User: How can a small helical binder grip a site made of fairly flat strands and a loop with exposed aromatic side chains? The target is a VOC family protein from Bacillaceae, and the binder is a 68-residue minibinder.

Target: MAKLYPYLFCKDARAQADFYIKSLGGEIESVQTYDEMPDPDPALEGRVMHLVLQAGGIRIFMADAANQEIEPGTNIDLTLEFTSVEEAEKAFGGLSEGGDIFMPFEKMFWGDYFGRFQDRYGVRWQISVSEE

Starting binder: SKEATADMMVKTILSLKASPEKANVLMQFVEVYDKETMLIALEKGVKAQPGKGGEESTKRYIERSYNQ

Expert: It has to cover greasy surface while leaving nearby polar groups with partners. All structures and binding outcomes here are computed rather than measured.

Initially, the binder's second helix lies against the target's strands at Thr79, Phe114, Gln126 and Ser128. Its fourth helix runs past target Met103, Glu106 and Met108, and several binder segments surround the target loop bearing Phe109 and Trp110. Throughout, residues numbered 79 or higher are the target's, and lower ones are the binder's. Each candidate is built from and compared with the reference, the best design so far.

User: What does Ala41Met do?

Expert: It is predicted to bind about as well as the reference, which stays. Ala41, in the third helix, has no stable target contact, while methionine reaches Phe109. Other binder residues already cover that ring, so another may add little.

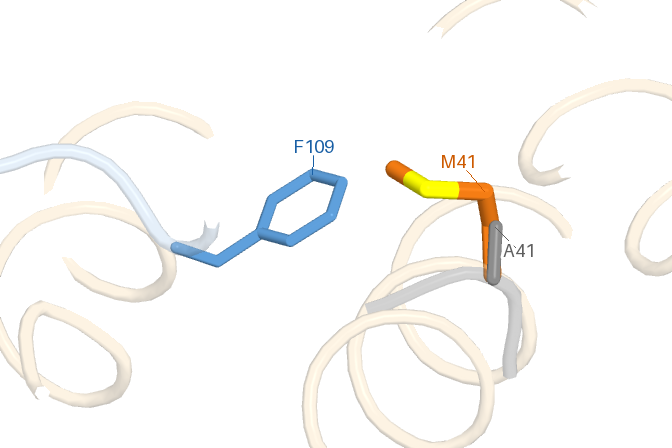
Ala41Met beside Phe109, with the old side chain gray, the new one orange and target residues blue. Dashes in these pictures mark polar contacts in a single prediction; the discussion ignores those that don't recur across predictions.

User: And Lys22Glu with Ala23Lys?

Expert: The pair underperforms in silico and is dropped. In the second helix, Lys22 rests against Trp110, and Ala23 against Trp110 and Phe114. The candidate has no reliable modelled pose. Lysine may crowd alanine's space, or glutamate may suit the tryptophan poorly, but the effects cannot be separated.

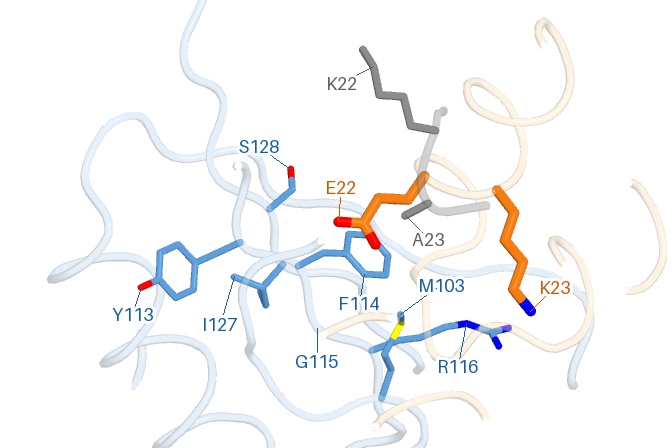
Lys22Glu and Ala23Lys laid onto the earlier pose, near target residues including Met103, Phe114 and Arg116.

User: What about Lys22Arg?

Expert: By the score it is level, so lysine stays. Arginine also lies against Trp110, although Thr58 loses touch with Met108. Both side chains are long and positively charged, a chemistry that generally suits an aromatic face.

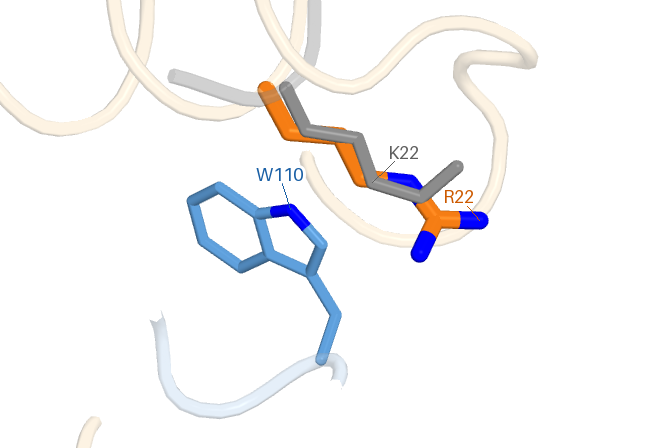
Lys22Arg next to the target's Trp110.

User: How does Met8Phe fare?

Expert: Predicted binding is about the same, and it is not kept. Neither residue at this first-helix position holds a contact with the target. Elsewhere, Gln49 slips off Phe109 at no evident cost.

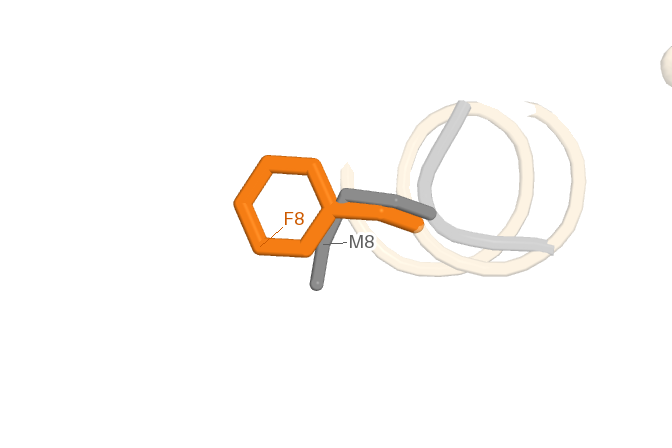
Met8Phe, with no target residue close enough to draw.

User: Pro20Val together with Gly53Met?

Expert: They match the reference in silico without replacing it. Pro20, in the second helix, sits on Thr79 and Ser128, whereas valine meets Thr79, Phe114 and Gln126. Loop position 53 only grazes the target as either residue. Ser19 trades its Asp112 contact for a hydrogen bond to the Tyr113 backbone, and Gln49 leaves Phe109, all with no net gain.

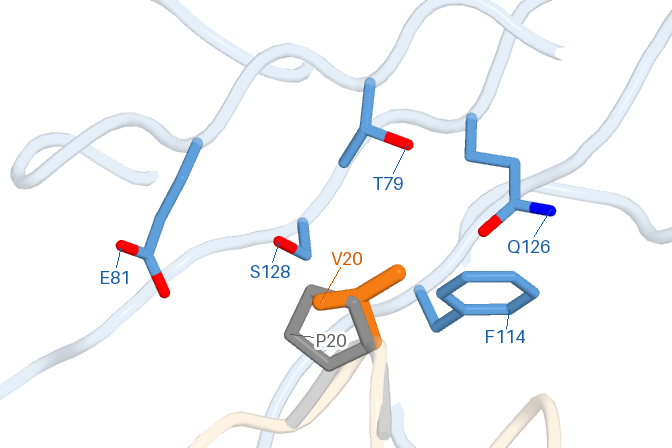
Pro20Val among the target's Thr79, Glu81, Phe114, Gln126 and Ser128.

User: What happens with Lys22Ile?

Expert: This candidate is predicted to bind worse and is set aside. Lysine lies along Trp110, but with isoleucine no dependable pose emerges. Since arginine is tolerated, the position probably needs length, positive charge or both, which a short, branched hydrocarbon lacks.

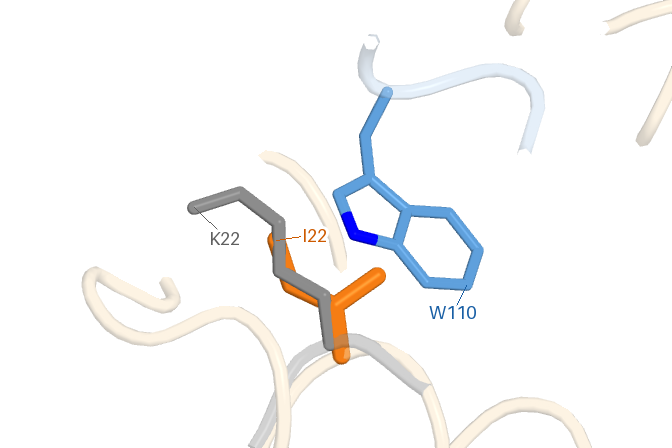
Lys22Ile beside the target's Trp110.

User: And Leu42Ala with Thr58Met?

Expert: The result is comparable by the score, and the reference stands. Shortening Leu42, in the third helix, removes its Phe109 contact. Met58, in the fourth, still touches Met108 and Phe109 but lacks threonine's hydrogen bond to the Phe109 backbone. Leu14 now reaches Phe109 and Ser19 hydrogen-bonds to Asp112, which may compensate.

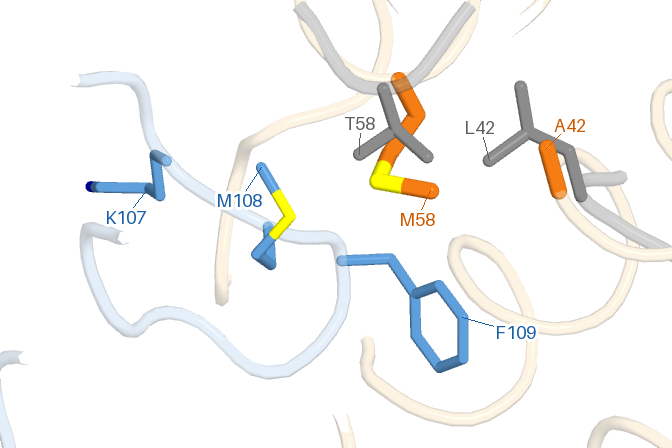
Leu42Ala and Thr58Met near the target's Lys107, Met108 and Phe109.

User: Does Arg60Lys change anything?

Expert: Predicted binding holds steady, and arginine is retained. Arg60, in the fourth helix, forms a salt bridge with Glu106, while lysine finds no lasting partner. The bridge seems to contribute little, as is common where water competes for charges.

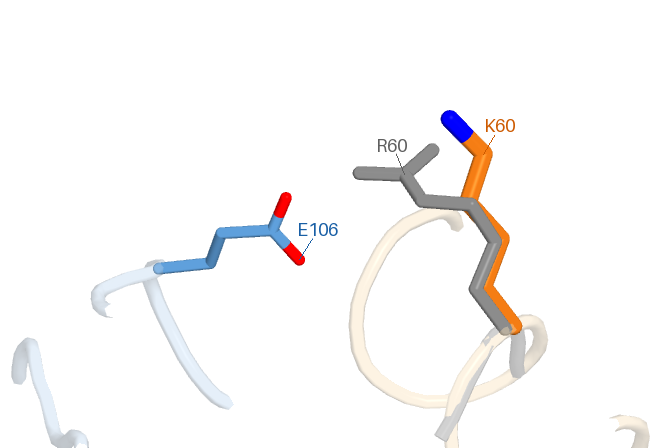
Arg60Lys and the target's Glu106.

User: What of Gln49Leu plus Lys52Leu?

Expert: They perform on a par in silico and are not adopted. Both lie in a binder loop. Leu49 adds Trp110 to glutamine's Phe109 contact. Leu52 keeps lysine's contacts with Trp110 and Gly111 and gains a backbone hydrogen bond to Lys107. A greasier rim here brings no apparent benefit.

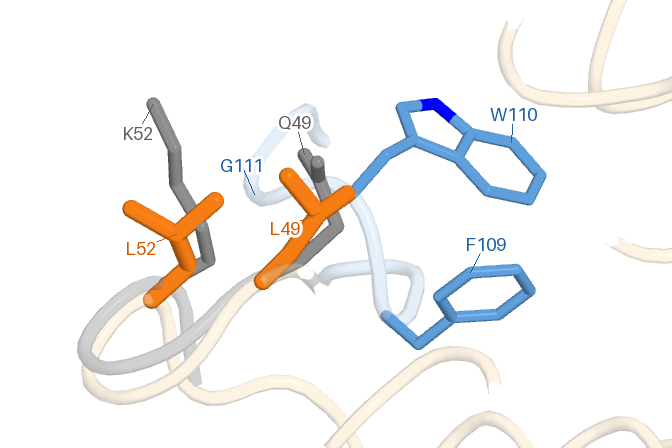
Gln49Leu and Lys52Leu around the target's Phe109, Trp110 and Gly111.

User: And Lys17Gln?

Expert: It is equivalent by the score, so the reference is unchanged. Neither side chain at this loop position engages the target steadily, which fits the indifference to losing its charge.

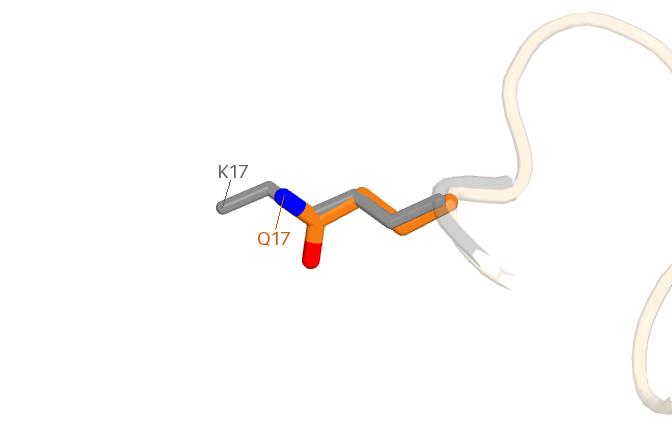
Lys17Gln, with no target residue near enough to show.

User: What does Pro20Phe do?

Expert: It is predicted to bind far better and becomes the reference. Phenylalanine keeps proline's contacts with Thr79 and Ser128, adds Phe114, and makes a backbone hydrogen bond to Ser128. Ser19 again exchanges Asp112 for the Tyr113 backbone.

The valine candidate also reaches Phe114 and shows that Ser19 shift, without improving. The likelier cause is therefore the broad ring, which can cover flat strand surface beside the target's own aromatic side chain.

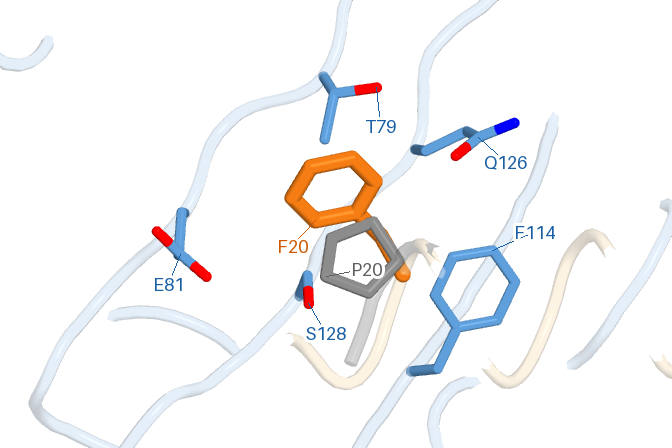
Pro20Phe over the target's Thr79, Glu81, Phe114, Gln126 and Ser128.

User: How do Ile13Val and Met27Phe compare with that?

Expert: They are far inferior by the score and are discarded. Ile13, in the first helix, touches Phe109 and Trp110, but valine reaches only Trp110. Met27, in the second, spans Met103, Phe114 and Arg116, while phenylalanine keeps only Met103. Thr58 also loses Met108. Either substitution could be responsible.

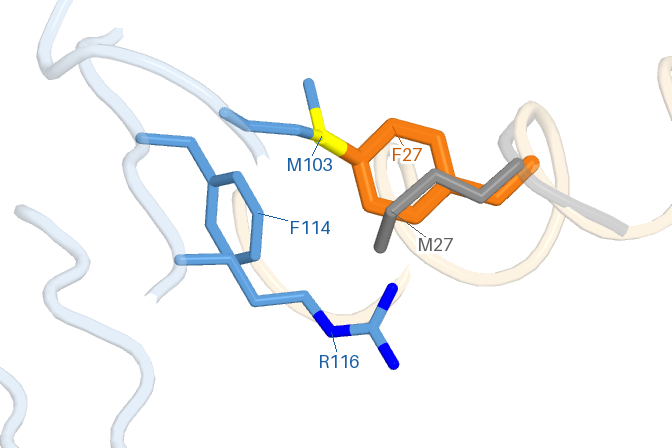
Met27Phe near the target's Met103, Phe114 and Arg116.

User: And Leu26Met with Met27Phe?

Expert: This pair underperforms heavily in silico, so the reference stays. Position 26 touches Trp110 either way. Phe27 now keeps Phe114 and Arg116 but loses Met103. Despite some new contacts elsewhere, Ser19's bond to Tyr113 and Thr58's contact with Met108 disappear. Phe27 is common to both setbacks, suggesting that a rigid ring fits worse than flexible methionine, though it is never tested alone.

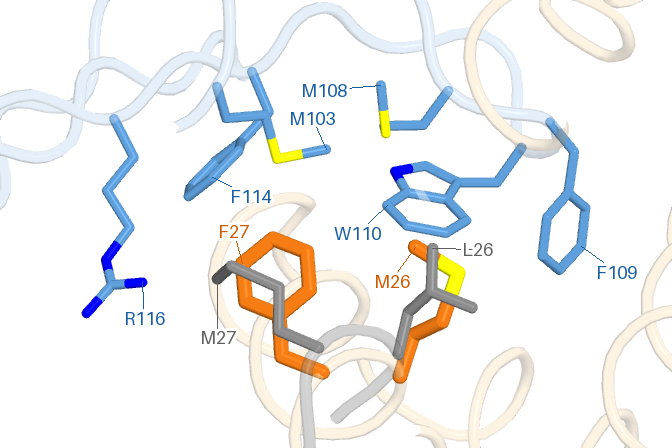
Leu26Met and Met27Phe with target residues including Met103, Trp110, Phe114 and Arg116.

User: What about Gly45Ala with Ser65His?

Expert: Predicted binding is worse, and neither is kept. Gly45, in the third helix, only brushes Phe109, whereas alanine presses against it, and Gln49 gains a hydrogen bond to that residue's backbone. Position 65, in the fourth helix, has no stable contact either way. The contacts don't explain the decline, though the ring may need the room glycine leaves.

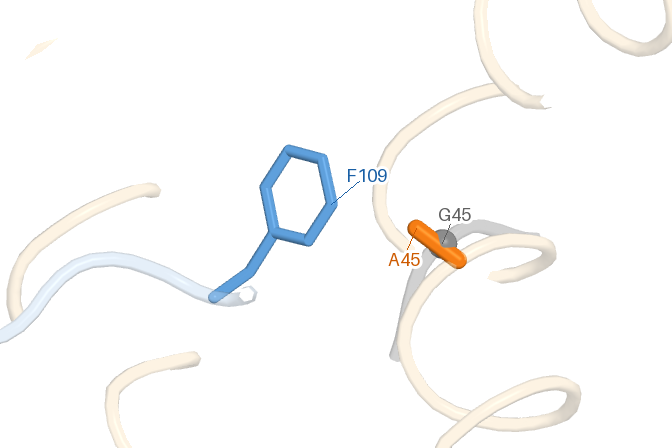
Gly45Ala facing the target's Phe109.

User: Gln49Lys and Thr58Gly?

Expert: By the score they are much inferior, and both are dropped. Lys49 lies against Phe109 and Trp110, which glutamine only skims in this reference. Gly58 gives up threonine's packing with Met108 and Phe109 and its hydrogen bond, and Ser19 loses its bond to Tyr113. Since the Met58 candidate does without threonine's hydrogen bond, lost packing or glycine's weak helix propensity is more plausible, but Lys49 may share responsibility.

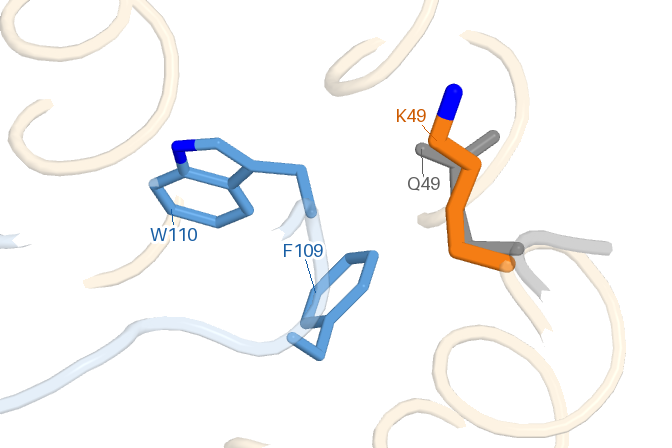
Gln49Lys beside the target's Phe109 and Trp110.

User: How does Val32Asn with Tyr61Asn fare?

Expert: The pair outperforms the reference in silico and replaces it. Position 32, in the second helix, has no steady target contact before or after. Asn61, in the fourth, touches Met103 as tyrosine does. Ile13 loses Phe109, and Met27 loses Phe114 and Arg116, so these contacts don't account for the gain. A smaller residue at 61 might let the helix settle more comfortably, but neither substitution is isolated.

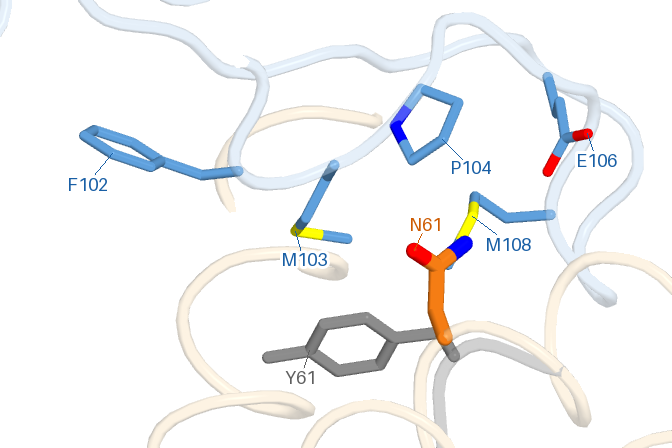
Tyr61Asn near the target's Phe102, Met103, Pro104, Glu106 and Met108.

User: And Phe20Thr?

Expert: It is predicted to bind far worse, so phenylalanine remains. Threonine keeps the contacts with Thr79, Phe114 and Ser128, including the backbone hydrogen bond, and adds a hydrogen bond to Gln126. Touching the same residues is apparently not enough: like proline and valine, it probably covers too little surface.

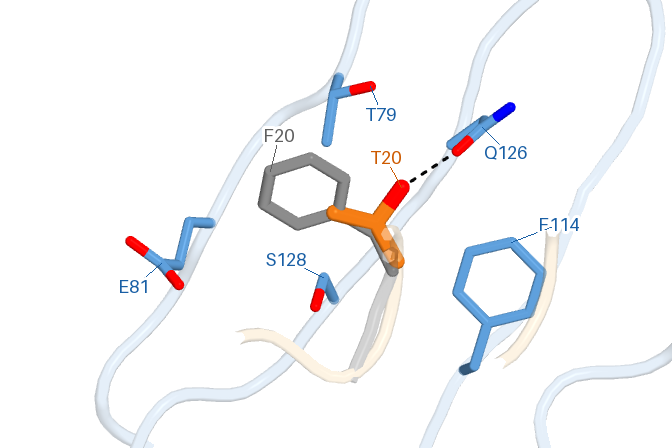
Phe20Thr among the target's Thr79, Glu81, Phe114, Gln126 and Ser128.

User: What do Gly45Leu and Asn61Gln do?

Expert: They underperform by a wide margin in silico and are not adopted. Leucine pushes against Phe109, which glycine hardly meets, while Gln61 keeps asparagine's Met103 contact. Ile13 and Leu26 both come off Trp110, and Ser19 moves against it while losing its bond to Tyr113. Bulk at 45 may disturb the fit around the target loop, consistent with the alanine candidate, although each includes a second substitution.

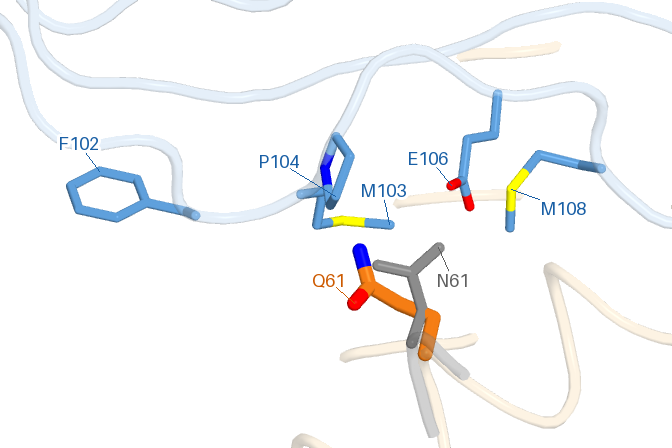
Asn61Gln near the target's Phe102, Met103, Pro104, Glu106 and Met108.

User: Which design comes out best, and what does this target want?

Expert: The best carries Pro20Phe, Val32Asn and Tyr61Asn. It is predicted to bind far better than the starting design, with a confidently modelled interface.

Final binder: SKEATADMMVKTILSLKASFEKANVLMQFVENYDKETMLIALEKGVKAQPGKGGEESTKRNIERSYNQ

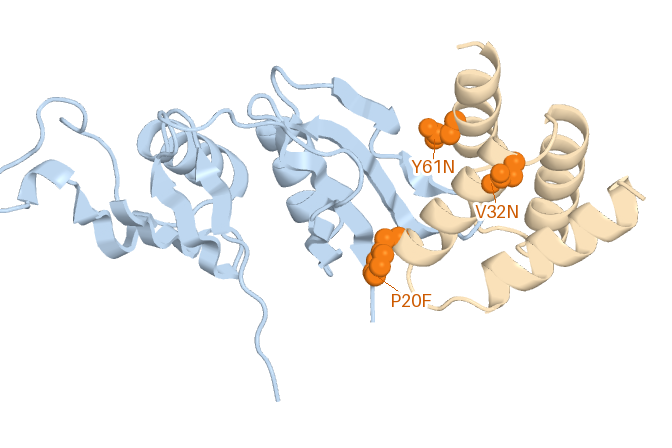
The final complex, with the target pale blue, the binder pale orange and side chains that differ from the start as orange spheres.

Above all, the predictions favor a large aromatic side chain at binder position 20, covering target Thr79, Phe114 and Ser128. They also favor a long, positive residue at 22 against Trp110. Binder Ile13, Ser19, Ala23, Leu26 and Lys52 help enclose that tryptophan, and Asn24 hydrogen-bonds to Gln126.

Evidence from paired substitutions is less certain, but it points to flexible methionine at 27 by Met103, glycine at 45 by Phe109, a side chain at 58 that packs against Met108 and Phe109, and asparagines at 32 and 61 together.

The models disfavor small residues at 20 and isoleucine at 22, and more tentatively new charges at 22 and 23 together, phenylalanine at 27, bulk at 45 and glycine at 58. Extra hydrophobic contact at 41, 49 or 52 brings no predicted gain, and the salt bridge to Glu106 appears dispensable.